The target is EIICBA-Glc 2 from Pasteurellaceae, a component of a bacterial sugar transport system, and the sequence used here may be just one domain of it. The site of interest combines several strands with helices from near both ends of the chain.

Target sequence: MGILDSLKNRCCTKKATTESSSSALSLEDKAEKFIEALGGSGNIEVLDTCITRLRLVLKDRSLVNKTRLNELGSKGNVKVGEFGLQVIIGSKAIPLAEVMRTKL

The binder is a 124-residue nanobody, which starts as: QVQLQQSGGGLVQAGGSLRLSCAASGRTRSVSLMGWFRQAPGKEREFVGGIDRIEATTTYADSVRGRFTISRDDAKATVYLQMNSLKPEDTAVYYCATRARSDGRPSYSDLDIWGQGTQVTVSS

Numbering runs sequentially along each chain, with no antibody scheme. All structures and outcomes here are computed, and none has been measured. Each trial is made on the baseline, meaning the best design so far. The starting design is the first baseline, and it has no reliable predicted position on the target.

Trial 1 makes two changes to the binder, Arg29Tyr in CDR1 and Asp52Ser in CDR2, after which it is predicted to bind more loosely. Each change removes a charge. Neither design docks convincingly, so there are no contacts to explain the drop.

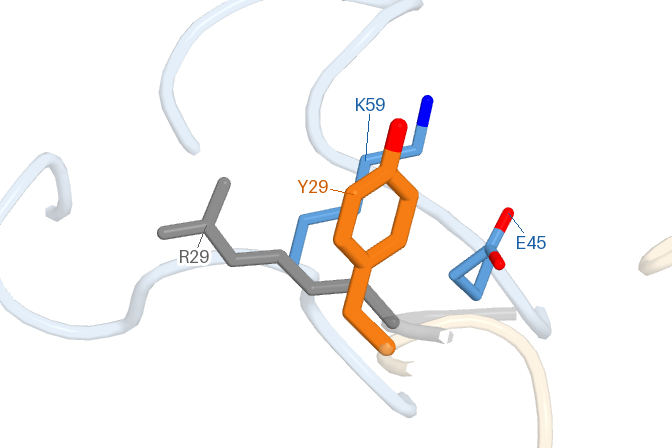
Arg29Tyr near target Glu45 and Lys59, with the old binder laid onto the new pose, the old side chain gray, the new one orange and target residues blue. Dashes in these pictures mark polar contacts in a single prediction; the text goes by what most predictions agree on, which may be fewer bonds.

Trial 2 sets Ser102Lys, in CDR3, against the baseline, and the two are predicted to bind about the same. A long, positive side chain replaces a small polar one, but the binder's placement remains uncertain. The baseline stays.

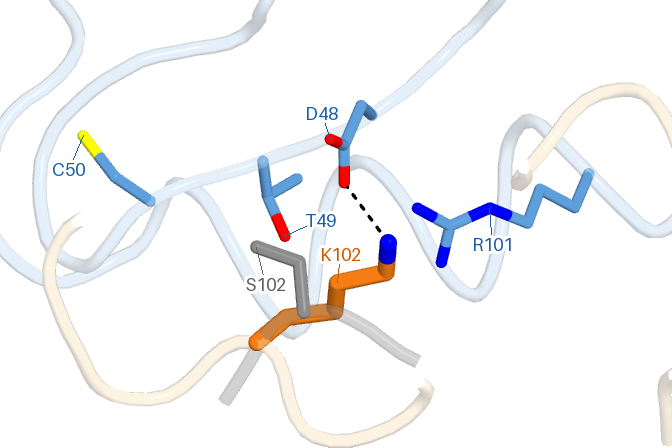
Ser102Lys with target Asp48, Thr49, Cys50 and Arg101.

Trial 3 pairs Thr59Val in CDR2 with Tyr108Val in CDR3, and what that does is reduce predicted binding. Both positions lose a hydroxyl, and 108 also loses its ring. With no dependable pose, neither loss can be tied to a contact.

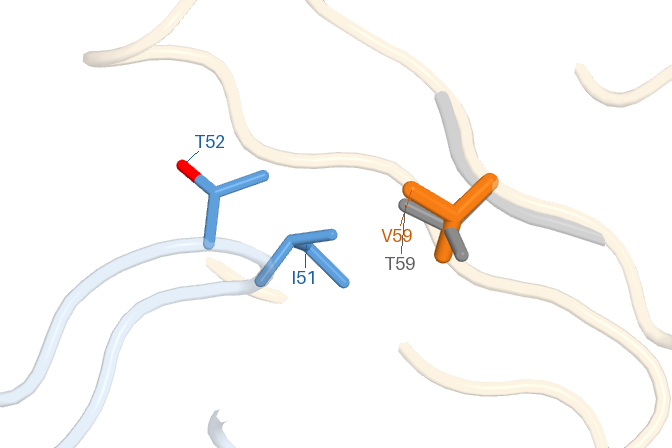
Thr59Val near target Ile51 and Thr52, with the old binder laid onto the new pose.

If Asp52Glu in CDR2 and Asp103Tyr in CDR3 are made, as in trial 4, binding is expected to be poorer. One acid gets longer and another becomes aromatic. The complex is still too uncertain to show which matters.

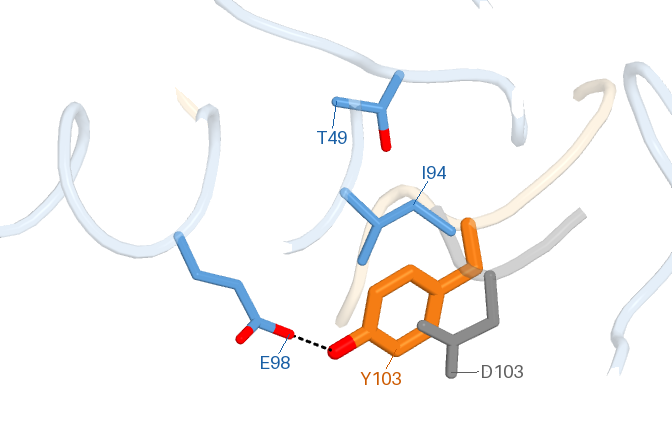
Asp103Tyr with target Thr49, Ile94 and Glu98.

As a result of trial 5's Ser102Asp and Tyr108Phe, predicted affinity decreases. CDR3 gains a negative charge and loses a hydroxyl, again without a trustworthy interface to interpret.

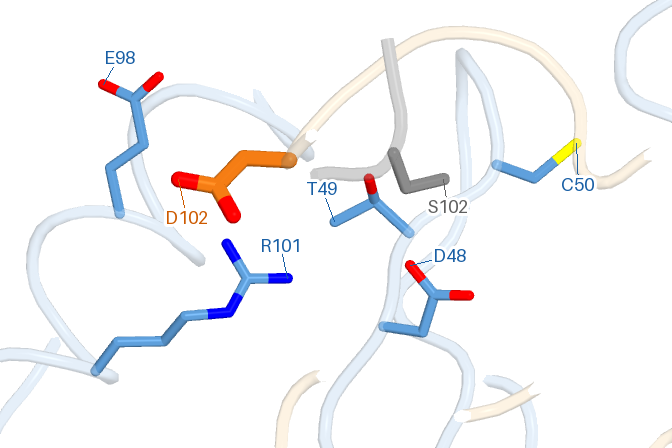
Ser102Asp with target Asp48, Thr49, Cys50, Glu98 and Arg101.

The trial 6 variant, with Arg29Gly in CDR1 and Arg105Met in CDR3, is expected to bind less tightly than the baseline. Two positive charges go, and glycine can loosen a loop, but no settled pose supports either explanation.

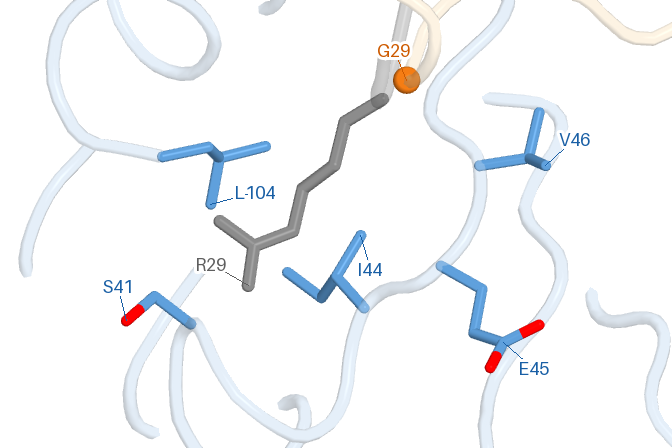
Arg29Gly with target Ser41, Ile44, Glu45, Val46 and Leu104.

After Tyr108His alone, in trial 7, the binder is predicted to bind more loosely. There are no reliable contacts to compare, though this isolated change suggests that tyrosine suits this CDR3 position better than a smaller, more polar ring.

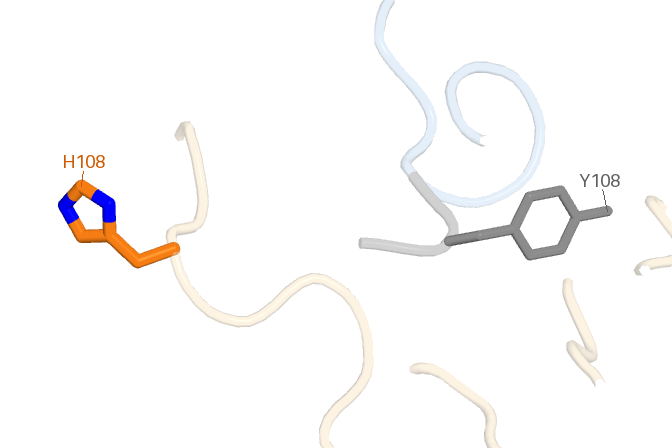
Tyr108His, with the old binder laid onto the new pose and no target residue close enough to draw.

Trial 8 compares Arg29Glu plus Pro106Asn with the baseline, and the variant is predicted to bind more weakly. It reverses a charge in CDR1 and frees the backbone in CDR3. Docking remains unresolved, and so does the cause.

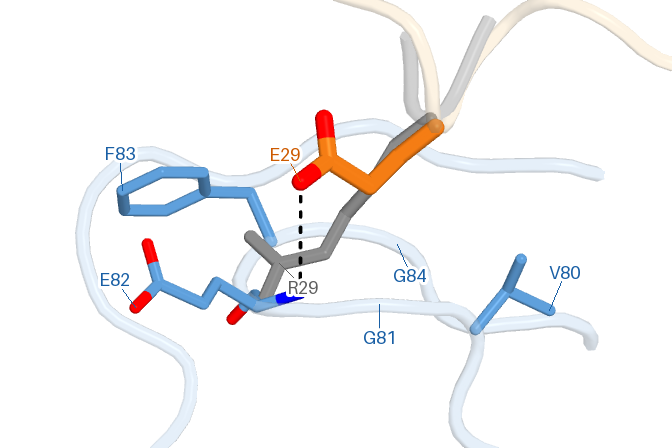
Arg29Glu near target Val80, Gly81, Glu82, Phe83 and Gly84, with the old binder laid onto the new pose.

Trial 9 makes Arg53Tyr in CDR2, and what it does is boost predicted binding by a large margin. The binder now has a credible pose, in which Tyr53 just grazes the target's Val46 and Val57. Such light contact hardly explains the size of the gain. One possibility is that a neutral ring sits more easily than a charged arginine beside these hydrophobic strand residues, letting the rest of the binder settle. This variant becomes the baseline.

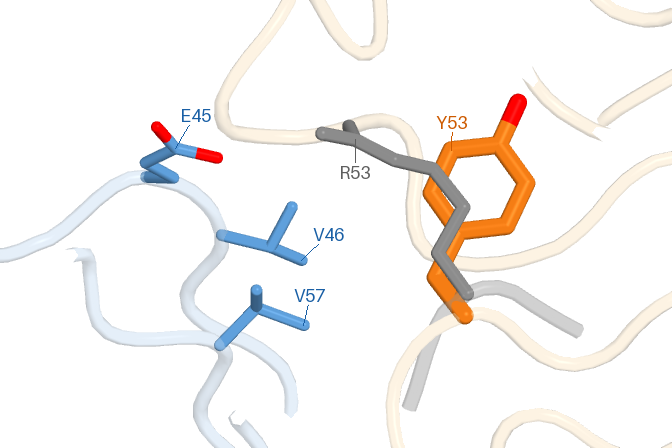
Arg53Tyr with target Glu45, Val46 and Val57.

If Ser102Ala and Ser109Glu are made in CDR3, as in trial 10, binding is expected to be poorer. The binder's Ser102 hydrogen bonds to target Asp48 and Arg101, rests against Asp48 and makes a backbone hydrogen bond to Thr49. Alanine only packs against Thr49. Binder Ser109 lies against target Leu4, whereas glutamate finds no lasting partner.

Elsewhere, binder Arg29 gains a hydrogen bond to the backbone of target Leu104, and the binder's own Arg101 forms a salt bridge with target Glu98. These apparently fail to offset the losses, and either change could be responsible.

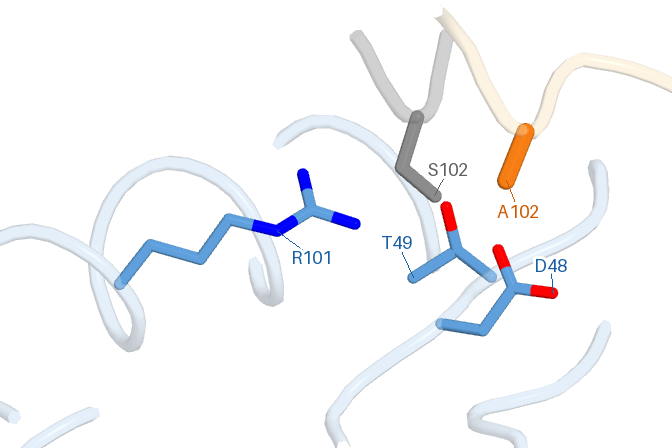
Ser102Ala with target Asp48, Thr49 and Arg101.

As a result of trial 11's Asp52Thr in CDR2 and Arg99Gly in CDR3, predicted affinity falls sharply. In the baseline, binder Asp52 packs against target Leu7 and forms a salt bridge with Arg55. Binder Arg99 pairs with target Asp48, though it also sits near the like charge of Arg55. Neither replacement can form a salt bridge, and the variant has no reliable pose.

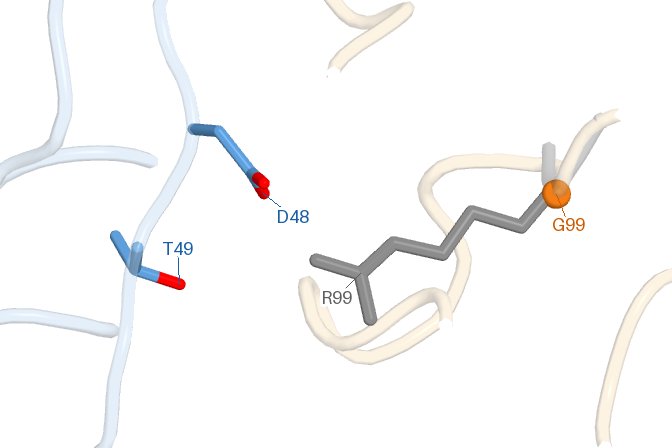
Arg99Gly near target Asp48 and Thr49, with the variant laid onto the earlier design's pose.

The trial 12 variant, carrying only Arg99His, is expected to bind far less tightly than the baseline. The pose is lost even with binder Asp52 intact. Histidine is shorter and mostly neutral, so it is a poor substitute in the salt bridge to target Asp48, although arginine may have other roles here too.

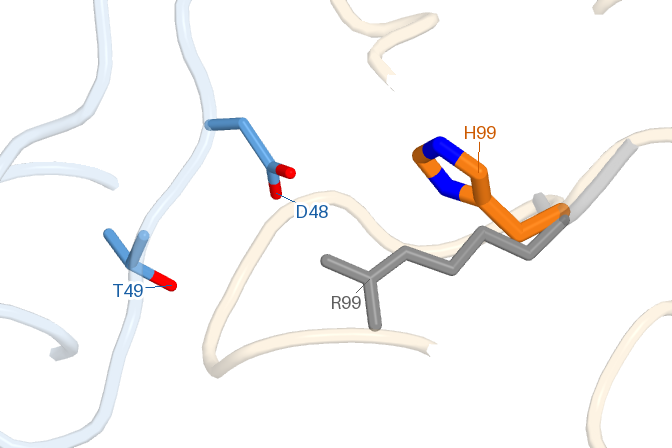
Arg99His near target Asp48 and Thr49, with the variant laid onto the earlier design's pose.

After Ile54Arg in CDR2, in trial 13, the binder is predicted to bind much more loosely. Its Ile54 nestles against the target strand formed by Arg55, Leu56 and Val57, and the arginine variant no longer docks convincingly. The spot probably needs a compact hydrophobic side chain. Arginine is longer and would also bring a positive charge toward target Arg55.

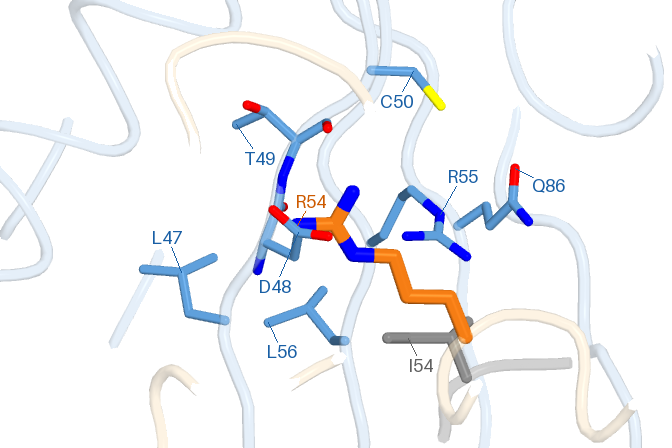
Ile54Arg near target Asp48, Arg55, Leu56 and Gln86, with the variant laid onto the earlier design's pose.

Trial 14 sets Tyr53Val in CDR2 plus Arg101Gly in CDR3 against the baseline, and the variant is predicted to bind far more weakly. Binder Tyr53 only brushes target Val46 and Val57, and binder Arg101 has no persistent contact, so direct contacts don't account for the loss of the pose. If position 53 is the cause, simply being uncharged is not enough there, but the glycine could equally be unsettling CDR3.

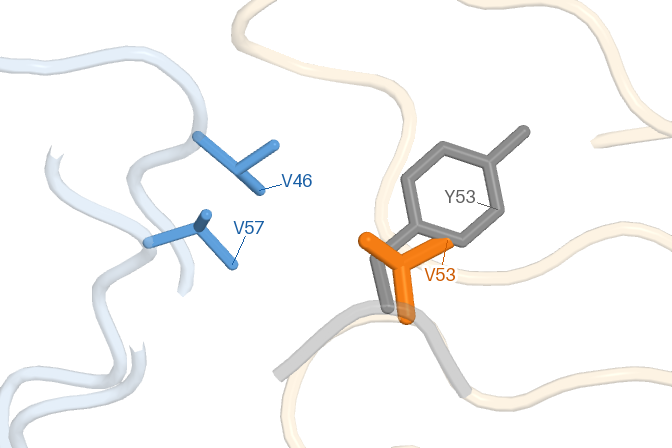
Tyr53Val with target Val46 and Val57.

Trial 15 combines Arg29His in CDR1 with Ser102Leu in CDR3, and what the pair does is greatly boost predicted binding. Binder His29 keeps most of what arginine does: a hydrogen bond to the backbone of target Ile44, packing against Glu45 and Leu104, and a backbone-to-backbone hydrogen bond with Leu47. It drops the bond to the backbone of target Ser41.

Binder Leu102 gives up serine's side-chain hydrogen bonds but keeps the backbone bond to target Thr49. It now packs against target Asp48 and Thr49 on the strand, and Ala97, Glu98 and Arg101 on the helix. Leucine plausibly fills the space between the two, since even charged residues offer nonpolar stems to lean on.

Elsewhere, binder Ser30 and the backbone of Ala100 gain hydrogen bonds to target Arg101, and binder Pro106 meets target Cys50. Binder Arg99 loses both its salt bridge to target Asp48 and its closeness to Arg55. Neither change is tested alone, so the credit belongs to the pair, and both carry forward into the new baseline.

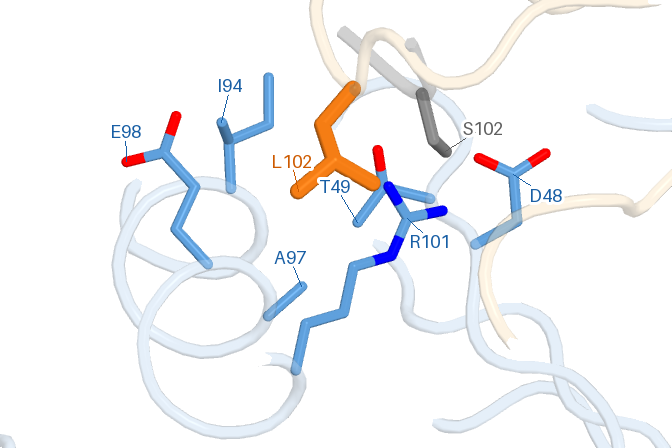
Ser102Leu with target Asp48, Thr49, Ile94, Ala97, Glu98 and Arg101.

If Asp52Thr in CDR2 and Gly104Lys in CDR3 are made, as in trial 16, binding is expected to be much poorer. Threonine cannot keep binder Asp52's salt bridge to target Arg55. Lysine adds bulk and charge where binder Gly104 only skims target Ile51. Either could explain why the pose is no longer reliable.

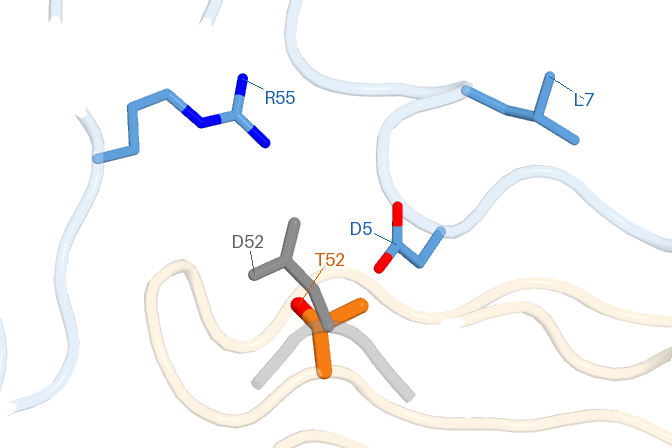
Asp52Thr with target Asp5, Leu7 and Arg55.

As a result of trial 17's Val31Lys in CDR1 and Ile54Phe in CDR2, predicted affinity drops steeply, and no convincing pose remains. Lysine puts a charge where binder Val31 lightly touches target Val46. Phenylalanine is hydrophobic, but may be too bulky for Ile54's place against target Arg55, Leu56 and Val57. That would fit the arginine result, though the two changes can't be separated.

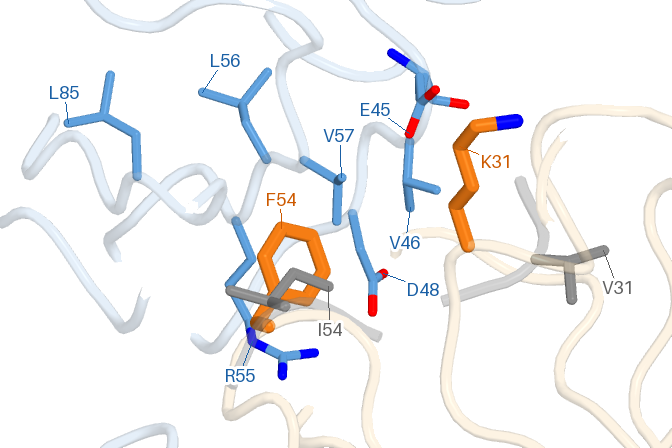
Ile54Phe and Val31Lys near target Val46, Asp48, Arg55, Leu56 and Val57, with the variant laid onto the earlier design's pose.

The trial 18 variant, Arg99Phe, is expected to bind far less tightly than the baseline. Binder Arg99 makes no steady target contact in this baseline, yet replacing it again loses the pose. The earlier salt bridge therefore can't be the whole story. Arginine may help shape CDR3 or provide a useful overall charge, which would fit the glycine, histidine and phenylalanine results alike.

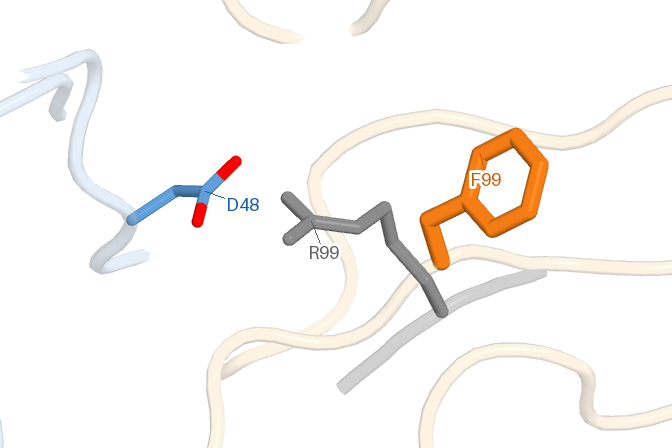
Arg99Phe near target Asp48, with the variant laid onto the earlier design's pose.

After His29Tyr in CDR1 and Thr57Gln in CDR2, in trial 19, the binder is predicted to bind much more loosely. In the baseline, His29 sits against target Ile44, Glu45, Leu47 and Leu104, and Thr57 hydrogen bonds to target Arg10. Both replacements are larger and might disturb those fits, but the variant can't be placed well enough to say which does.

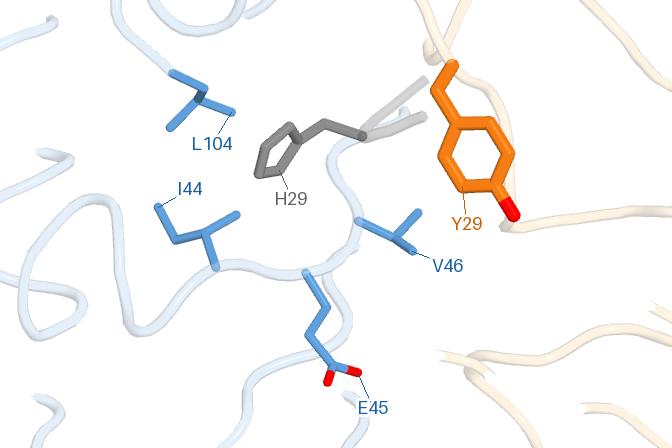
His29Tyr near target Ile44, Glu45, Val46 and Leu104, with the variant laid onto the earlier design's pose.

The best design overall is the one from trial 15, carrying Arg29His, Arg53Tyr and Ser102Leu. It is predicted to bind far better than the start, with moderate confidence in the modelled interface.

Final sequence: QVQLQQSGGGLVQAGGSLRLSCAASGRTHSVSLMGWFRQAPGKEREFVGGIDYIEATTTYADSVRGRFTISRDDAKATVYLQMNSLKPEDTAVYYCATRARLDGRPSYSDLDIWGQGTQVTVSS

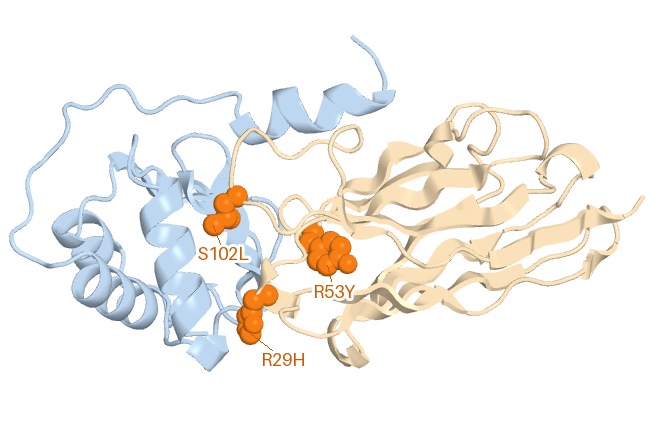
The whole final complex, with the target pale blue, the binder pale orange and the side chains that differ from the start as orange spheres.

Along the target's strands, the predictions favor a compact hydrophobe at binder position 54 against Arg55 to Val57, tyrosine at 53, and aspartate at 52 to pair with Arg55. Between the target's Asp48 and Thr49 and its C-terminal helix, they favor leucine at binder position 102, together with histidine at 29 beside target Ile44 and Glu45. Small polar side chains add hydrogen bonds, from binder Ser30 to target Arg101 and from Ser32 to Asp48.

The target's N-terminal helix takes mostly packing contacts. Binder Phe47, Thr59, Tyr108 and Ser109 cover the patch formed by target Ile3, Leu4 and Leu7, while binder Arg105, Pro106 and Ser107 lie around target Lys8, Cys11 and Cys12. Target Arg10 is met by an acid and a hydroxyl, binder Glu55 and Thr57. Many of these positions are never varied alone, so the evidence for them comes mainly from the modelled pose.

The clearest things the predictions argue against are arginine at binder position 53 or 54, histidine at 108, and replacing Arg99, even when it appears to touch nothing on the target.